# Tuning a helical minibinder against an HTH domain-containing protein

The starting design is a 90-residue minibinder whose two helices lie against a largely helical surface of the target, a DNA binding HTH domain-containing protein from Amoebophilaceae.

Target sequence: MSHRGQIIEKIIRRSGYSITRLAKKLGISRNTLYNRFENANLGYRFIMEVGNIIHYDFTIDFPEMKEEIELMGDTPIRSFDRETAERWKAESKYILLLEKYTKLLGMLAKLANENTLTTLKKEILDFIEKEEKL

Starting binder: SEERREEIRELRENIREARAEKRGLERQQPAIIRNLVRNQMAGYPPDASGDERREERRELEELFNRAINVLIRHLDRFIAAQEERIRELQ

The two are predicted to dock like this:
């Protein structure tokens, strides 16, 4: 039985990705992140999230993880959050692009969870047609 | 100059993140569309004809495929803007 926390800690350190930045992206403290590395049975959802942040495919190390994520049934389109977008607003000329991205992503997320929003489909179509002209 | 180097580092990290998001969307696009269509068809009128159901499914697949492609295009445009800013700072 592999120690999941030790494996991901090794790979994170090899990647050179800042532990402080990783913790911020995960929404936890650095101390909490170090405690997660000590967990031999670290959850696969967390491991997938770390892999997405540091750009590493942990299904290489944990082949069963792909099936476990699929059984959960989650839509994996939520990698950009509001706090990430707010940090980027210091780049001000990119704010409009991020707002449009987040808006469309939010509309799709609503449709993934609800099937009674027929007006939202029209909203998405109108939004898409406008953005495709750019 | 230290401020400029820090900005370039942040721009490069933004690019790295946006590229990873793009790859994730591309890899997962069929699954995302399948899940969205399944959820929407579950709410479709139960007395609709088979032809009406097939047409609605086709329309939903097209809509969601176009939506994900717009998300990808926005990420490409975001990446290009970051790259242009880096060139300005060098």
């Amino acid at each position: 039985m592999s120690h999941r926390g030790q494996i991901i800690e090794k790979i994170i350190r090899r990647s050179g990705y800042s532990i402080t930045r990783l913790a911020k992206k995960l929404g936890i403290s650095r101390n909490t992140l170090y405690n997660r590395f000590e967990n031999a049975n670290l959850g696969y959802r967390f491991i997938m999230e770390v892999g997405n942040i540091i750009h590493y495919d942990f299904t290489i190390d944990f082949p069963e993880m792909k099936e476990e994520i699929e059984l959960m049934g989650d839509t994996p389109i939520r990698s950009f959050d509001r706090e990430t977008a707010e940090r980027w607003k210091a780049e001000s000329k990119y704010i409009l692009l991020l707002e449009k991205y987040t808006k469309l992503l939010g509309m799709l997320a609503k449709l993934a969870n609800e099937n009674t929003l027929t007006t939202l489909k029209k909203e998405i179509l109108d939004f898409i047609e406008k953005e495709e002209k750019l | 100059s230290e401020e400029r180097r820090e900005e370039i580092r942040e721009l490069r990290e933004n690019i790295r993140e946006a590229r990873a998001e793009k790859r994730g969307l591309e890899r997962q696009q069929p699954a995302i569309i399948r899940n969205l269509v399944r959820n929407q068809m579950a709410g479709y009128p139960p007395d609709a004809s088979g032809d009406e159901r097939r047409e609605e499914r086709r329309e939903l697949e097209e809509l969601f495929n176009r939506a994900i492609n717009v998300l990808i295009r926005h990420l490409d445009r975001f990446i290009a803007a970051q790259e242009e800013r880096i060139r300005e700072l060098q």

The binder's first helix hydrogen-bonds to the target backbone around Leu111, while its second runs along target Tyr94, Tyr101, Leu108 and Ile128. All structures and binding effects here are computed, and none is measured.

Each variant alters the parent sequence, meaning the best binder so far, and is compared with it. Only beneficial variants are carried forward.

## 1. p.Leu71Met

Binder Leu71 rests against target Tyr101, Leu104 and Leu105. What does a longer, unbranched methionine do here?

Result: The predicted effect is negative. The variant cannot be placed reliably, so its contacts offer no explanation.

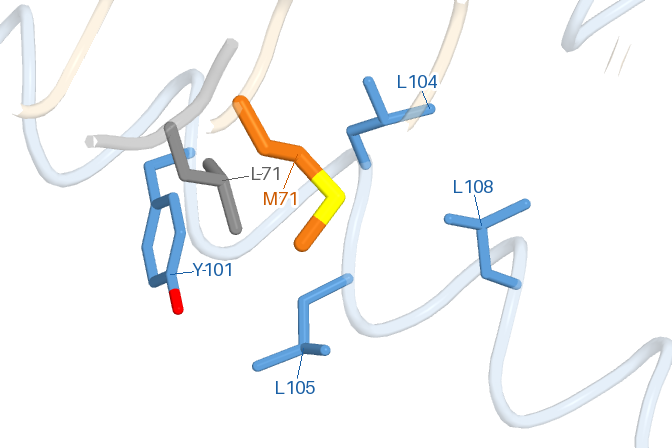
p.Leu71Met, old side chain gray and new orange, with target Tyr101, Leu104, Leu105 and Leu108 in blue. Only one of the repeated predictions is pictured each time, with dashes for its possible hydrogen bonds; only those that persist from model to model count as bonds in the text.

## 2. p.Asn39Tyr

Binder Asn39 hydrogen-bonds to the backbone of target Leu111, Ala112 and Glu114, where a helix ends. How does tyrosine compare?

Result: It is predicted to be deleterious, and the binding arrangement is uncertain. A bulky ring probably cannot reproduce the small amide's hydrogen bonds.

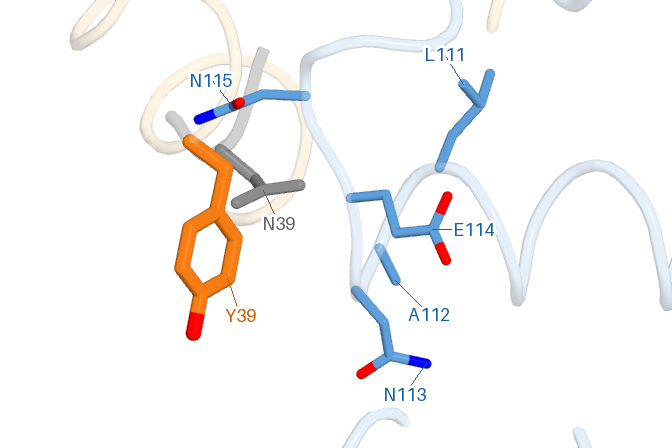
p.Asn39Tyr overlaid on the parent pose, with target Leu111 through Asn115.

## 3. p.Leu75Met

On the second helix, binder Leu75 touches target Tyr101. What follows if methionine takes its place?

Result: The predicted effect is negative. No dependable complex emerges, leaving the cause open.

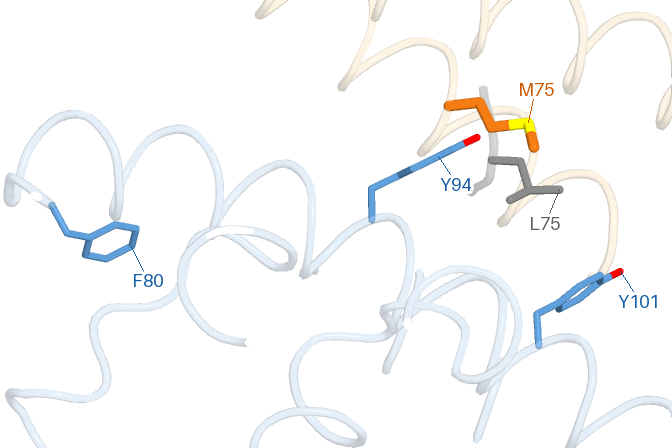
p.Leu75Met with target Phe80, Tyr94 and Tyr101.

## 4. p.Asn14Met and p.Arg73Ile

Binder Asn14 hydrogen-bonds to target Trp88, and binder Arg73 grazes target Glu131, Glu132 and Leu134. What if both become hydrophobic?

Result: The pair is predicted to be deleterious, with no reliable placement. Losing polar groups may matter, but neither substitution is isolated.

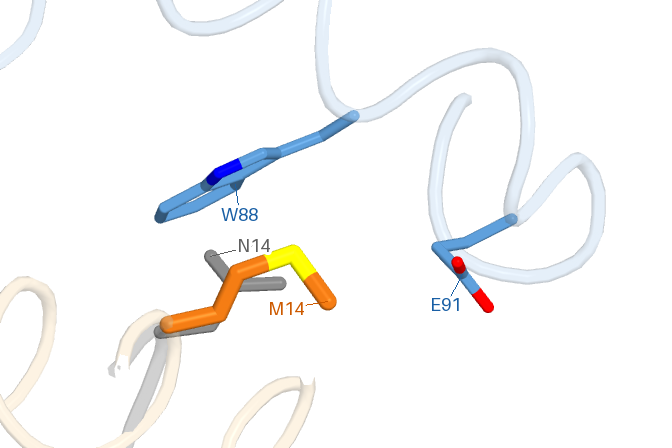
p.Asn14Met overlaid on the parent pose, with target Trp88 and Glu91.

## 5. p.Leu75Gln and p.Phe78Ile

Binder Leu75 meets target Tyr101, while binder Phe78 lies against target Trp88, Tyr94 and Leu98. How do an amide and a smaller hydrophobe fare?

Result: The predicted effect is strongly positive, and this becomes the parent sequence. Binder Gln75 still meets target Tyr101, and binder Ile78 contacts target Tyr94, Leu97 and Leu98. Binder Arg77 gains a salt bridge to target Glu131. The helix may seat better, though neither substitution can be credited alone.

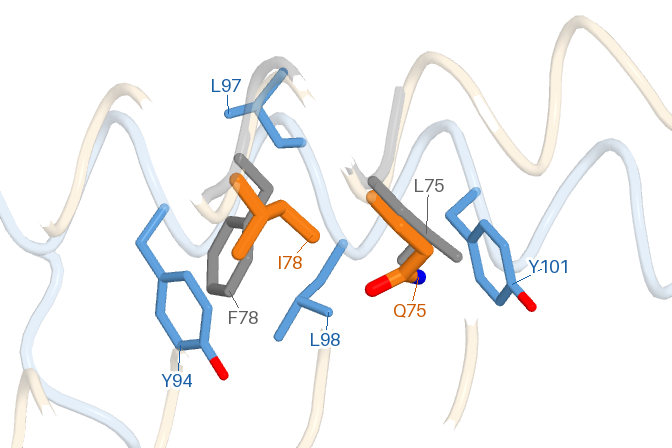
p.Leu75Gln and p.Phe78Ile, the old binder overlaid on the new pose, with target Tyr94, Leu97, Leu98 and Tyr101.

## 6. p.Glu6Tyr and p.Leu63Ala

Binder Glu6 has no steady partner, whereas binder Leu63 touches target Leu117 and Leu125. What comes of enlarging one and trimming the other?

Result: The predicted effect is negative. The tyrosine only brushes target Arg87, and the alanine hardly reaches target Leu125 and Ile128. Lost hydrophobic packing is a plausible contributor.

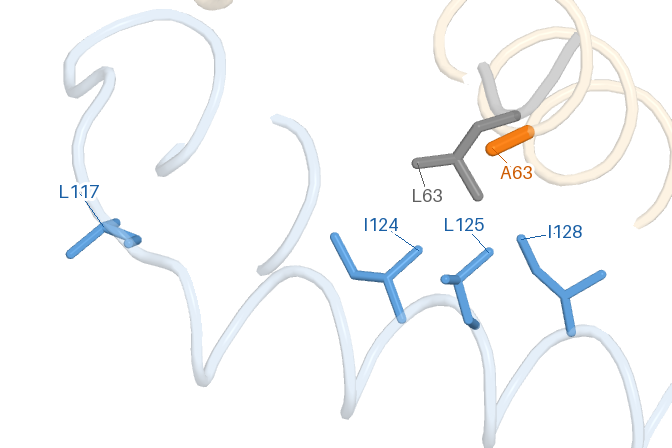
p.Leu63Ala with target Leu117, Ile124, Leu125 and Ile128.

## 7. p.Ala67Glu

Binder Ala67 sits against target Leu104, Leu108 and Ile128. How does glutamate fare in this spot?

Result: It is predicted to be strongly deleterious. No trustworthy pose is found, probably because a larger, charged group would be buried among hydrophobic side chains.

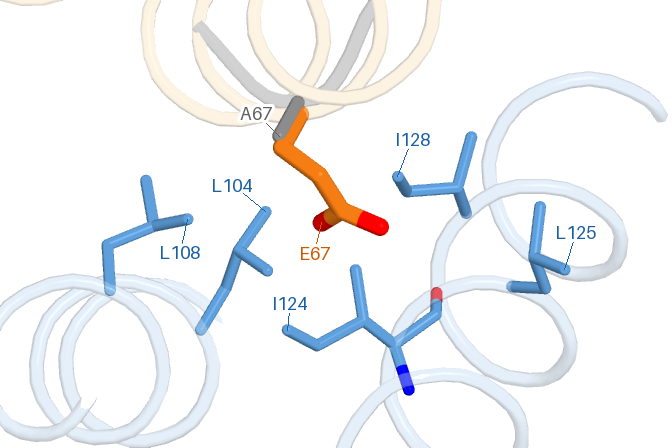
p.Ala67Glu overlaid on the parent pose, with target Leu104, Leu108, Ile124, Leu125 and Ile128.

## 8. p.Asn39Gln and p.Gln40Glu

Both binder amides hydrogen-bond to the target backbone at Leu111, the glutamine also at Thr116 and Leu117. What if one lengthens and the other becomes acidic?

Result: The predicted effect is strongly negative. Those bonds vanish, leaving binder Gln39 against target Ala112 and binder Glu40 against target Leu117. Both reach and chemistry may matter, since glutamate cannot donate a hydrogen bond to a carbonyl.

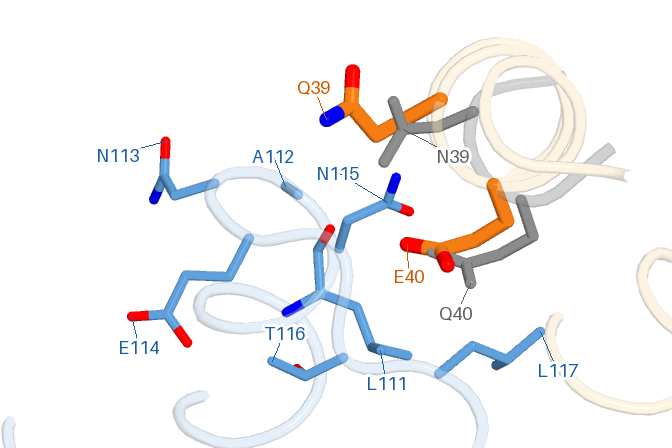
p.Asn39Gln and p.Gln40Glu with target Leu111 through Leu117.

## 9. p.Leu71Met

Binder Leu71 still contacts target Tyr101, Leu104 and Leu105. What does methionine do now that the binder carries Gln75 and Ile78?

Result: This time it is predicted to be beneficial, and it joins the parent sequence. Methionine keeps the same partners, while binder Asn39 regains hydrogen bonds to target Ala112 and Asn115. The contrast with variant 1 suggests that its fit depends on how neighboring residues seat the helix.

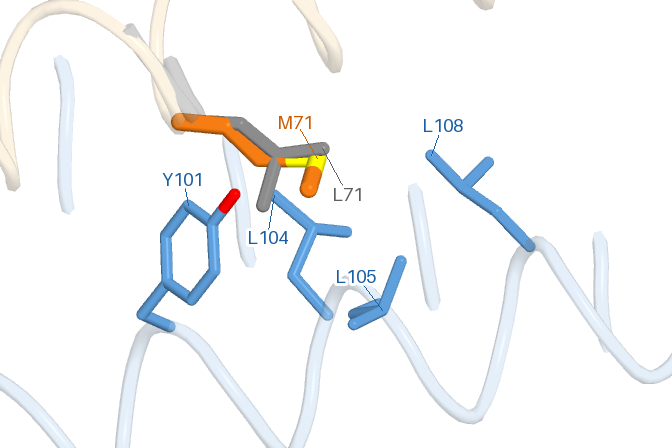
p.Leu71Met with target Tyr101, Leu104, Leu105 and Leu108.

## 10. p.Asn39Thr and p.Arg66His

Binder Asn39 bonds to the target backbone at Leu111, Ala112 and Glu114. Binder Arg66 lies on target Ile128 and pairs with target Glu132. How do threonine and histidine compare?

Result: Together they are predicted to be strongly deleterious. Of those backbone bonds, threonine keeps only that to target Ala112, and histidine replaces the salt bridge with a hydrogen bond. Shorter reach at either site may be responsible.

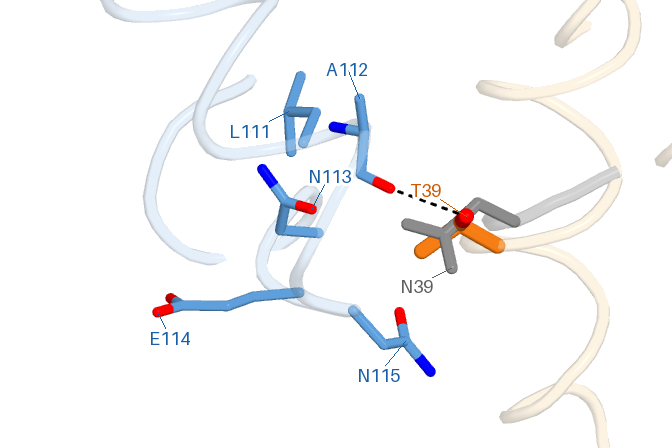
p.Asn39Thr with target Leu111 through Asn115.

## 11. p.Leu60Lys and p.Arg73His

Binder Leu60 skims target Lys121, and binder Arg73 hydrogen-bonds to the target backbone at Glu131, Glu132 and Leu134. What do lysine and histidine bring?

Result: The predicted effect is strongly negative, with no credible placement. Repulsion between lysines or histidine's limited reach could each contribute.

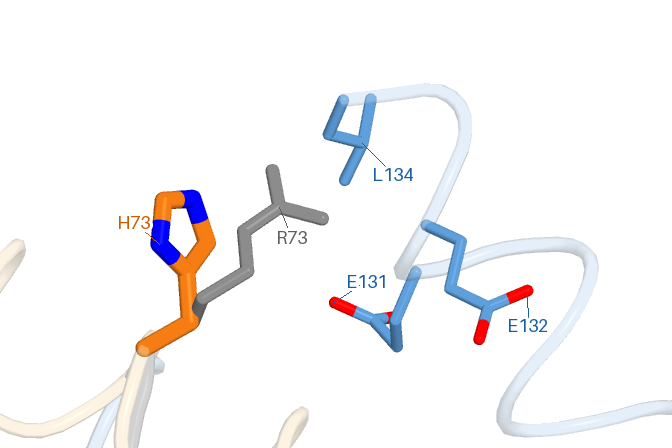
p.Arg73His overlaid on the parent pose, with target Glu131, Glu132 and Leu134.

## 12. p.Asn14Phe

Binder Asn14 now both touches and hydrogen-bonds to target Tyr94. What happens with an aromatic ring instead?

Result: The substitution is predicted to be strongly deleterious. Phenylalanine keeps the contact but cannot form the hydrogen bond, suggesting that extra hydrophobic surface does not replace a small polar partner.

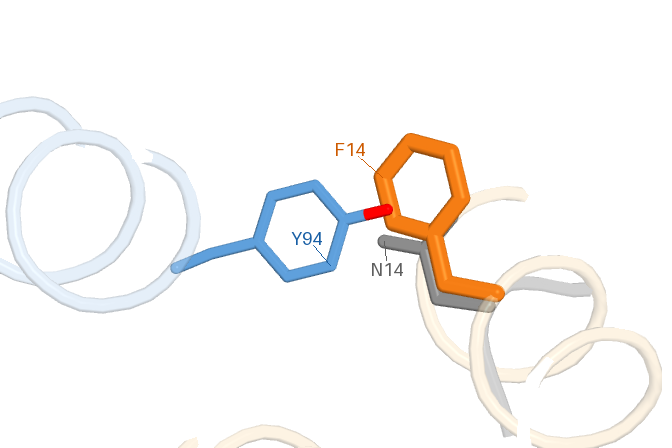
p.Asn14Phe with target Tyr94.

## 13. p.Arg66Pro

Within the second helix, binder Arg66 leans on target Ile128 and forms a salt bridge with target Glu132. What is proline's effect?

Result: The predicted effect is strongly negative, and the pose is unresolved. Proline removes the charge and, lacking a backbone NH, probably disrupts the helix.

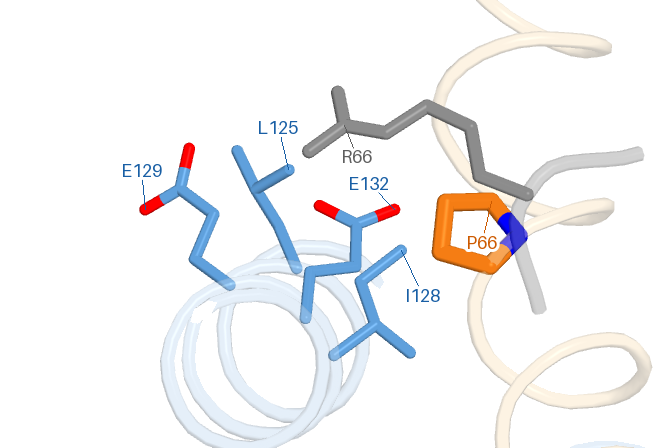
p.Arg66Pro overlaid on the parent pose, with target Leu125, Ile128, Glu129 and Glu132.

## 14. p.Val70Leu

Binder Val70 lies among target Leu104, Ile128, Glu131 and Glu132. What does one more carbon do?

Result: Leucine is predicted to be deleterious. It reaches target Phe127 but leaves target Glu132, and binder Arg73 loses its bond to the backbone of target Glu131. The added bulk may displace neighboring contacts.

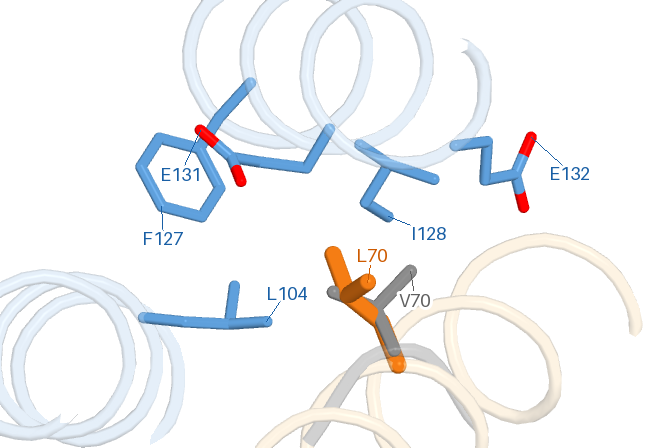
p.Val70Leu with target Leu104, Phe127, Ile128, Glu131 and Glu132.

## 15. p.Arg77Val

Binder Arg77 touches target Leu97 and Leu134, pairs with target Glu131 and hydrogen-bonds to nearby target backbone. How does valine fare?

Result: Its predicted effect is strongly negative. Only the contact with target Leu97 survives, so arginine's length and charge both seem useful.

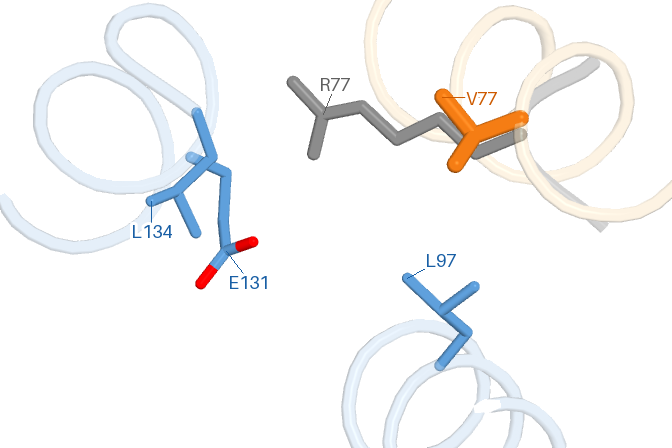
p.Arg77Val with target Leu97, Glu131 and Leu134.

## 16. p.His74Phe

Binder His74 contacts target Lys100, Tyr101 and Glu131, hydrogen-bonding to the last. What if its ring is nonpolar?

Result: The predicted effect is positive, and the parent sequence takes on Phe74. The hydrogen bond goes, but the ring keeps those neighbors and adds target Phe127. Binder Arg66 also gains a salt bridge to target Glu129. Fuller packing probably outweighs the lost bond.

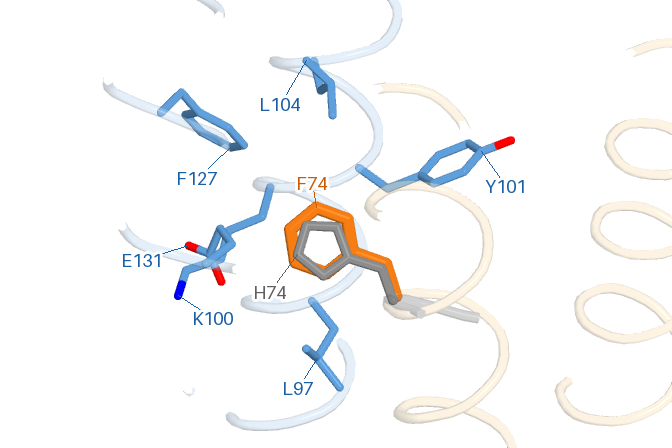
p.His74Phe with target Leu97, Lys100, Tyr101, Leu104, Phe127 and Glu131.

## 17. p.Met71Leu and p.Phe74Leu

Binder Met71 meets target Tyr101, Leu104 and Leu105, and binder Phe74 meets target Lys100, Tyr101, Phe127 and Glu131. What if both become leucine?

Result: The pair is predicted to be neutral, so the parent sequence stays. Binder Leu71 keeps the same partners, while binder Leu74 retains only target Lys100 and Tyr101. Leucines may fit adequately together, though the contacts do not explain the absence of a penalty.

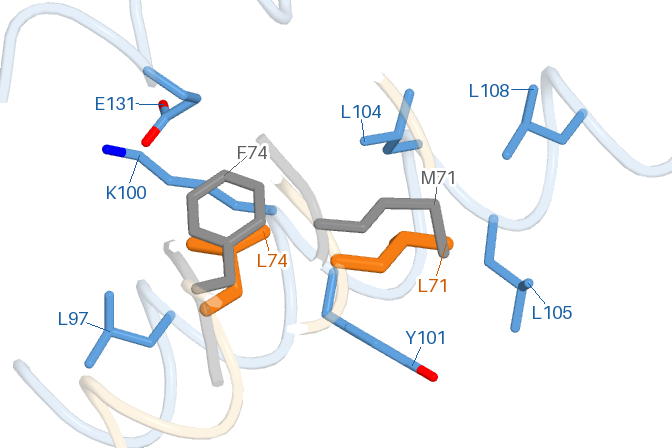
p.Met71Leu and p.Phe74Leu with target residues including Lys100, Tyr101, Leu104, Leu105 and Glu131.

## 18. p.Asn14Tyr and p.Arg66Val

Binder Asn14 hydrogen-bonds to target Tyr94. Binder Arg66 touches target Ile128 and pairs with target Glu129 and Glu132. How do tyrosine and valine compare?

Result: The variant is predicted to be strongly deleterious. Tyrosine contacts target Arg21 and Tyr94 without the hydrogen bond, and valine keeps only target Ile128. The lost polar interactions may outweigh new salt bridges along the binder's first helix.

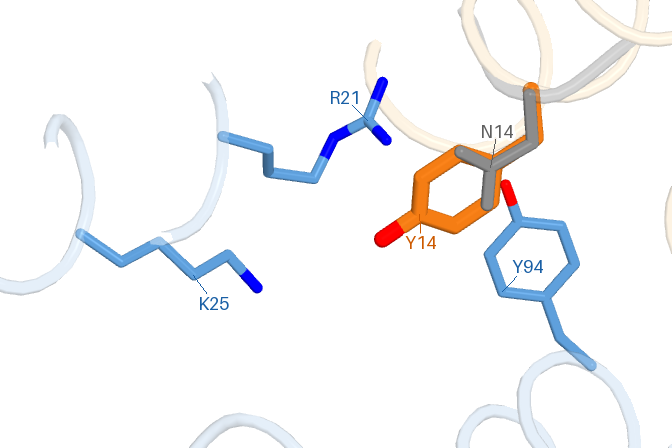
p.Asn14Tyr, the old binder overlaid on the new pose, with target Arg21, Lys25 and Tyr94.

## What the target wants from a binder

The best design is variant 16, carrying p.Leu71Met, p.His74Phe, p.Leu75Gln and p.Phe78Ile. Its predicted binding is far better than the starting design's, and its interface is modelled with confidence.

Final binder: SEERREEIRELRENIREARAEKRGLERQQPAIIRNLVRNQMAGYPPDASGDERREERRELEELFNRAINVMIRFQDRIIAAQEERIRELQ

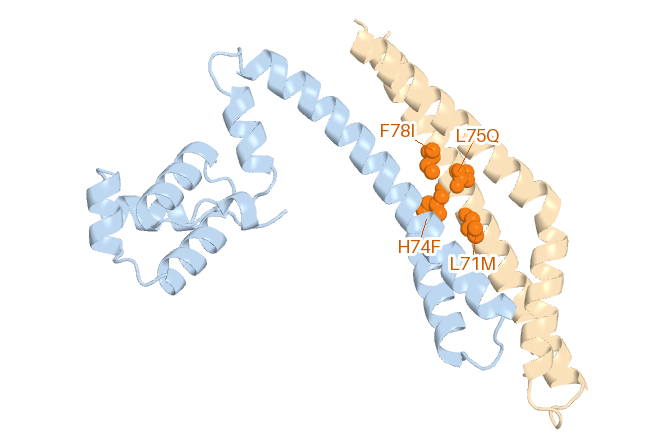
The final complex, target pale blue and binder pale orange, with side chains that differ from the start as orange spheres.

The predictions favor a hydrophobic face on the binder's second helix, covering the target from Tyr94 to Leu108 and from Ile124 to Ile128. Size appears to matter, with binder Leu63, a small Ala67 and a compact Val70 preferred. Binder Gln75 and Ile78 are favored as a pair. In that background, Met71 and Phe74 each help, although leucines at both positions do about as well.

Around this face, the predictions favor polar side chains of suitable reach. Binder Asn14 bonds to target Tyr94, binder Asn39 and Gln40 hold the target backbone near Leu111, and binder Arg66, Arg73 and Arg77 engage the target's acidic C-terminal end. The changes to avoid in the binder, by these predictions, are aromatic rings at 14 or 39, an acid at 67, proline at 66, extra bulk at 70 and shorter replacements for those arginines.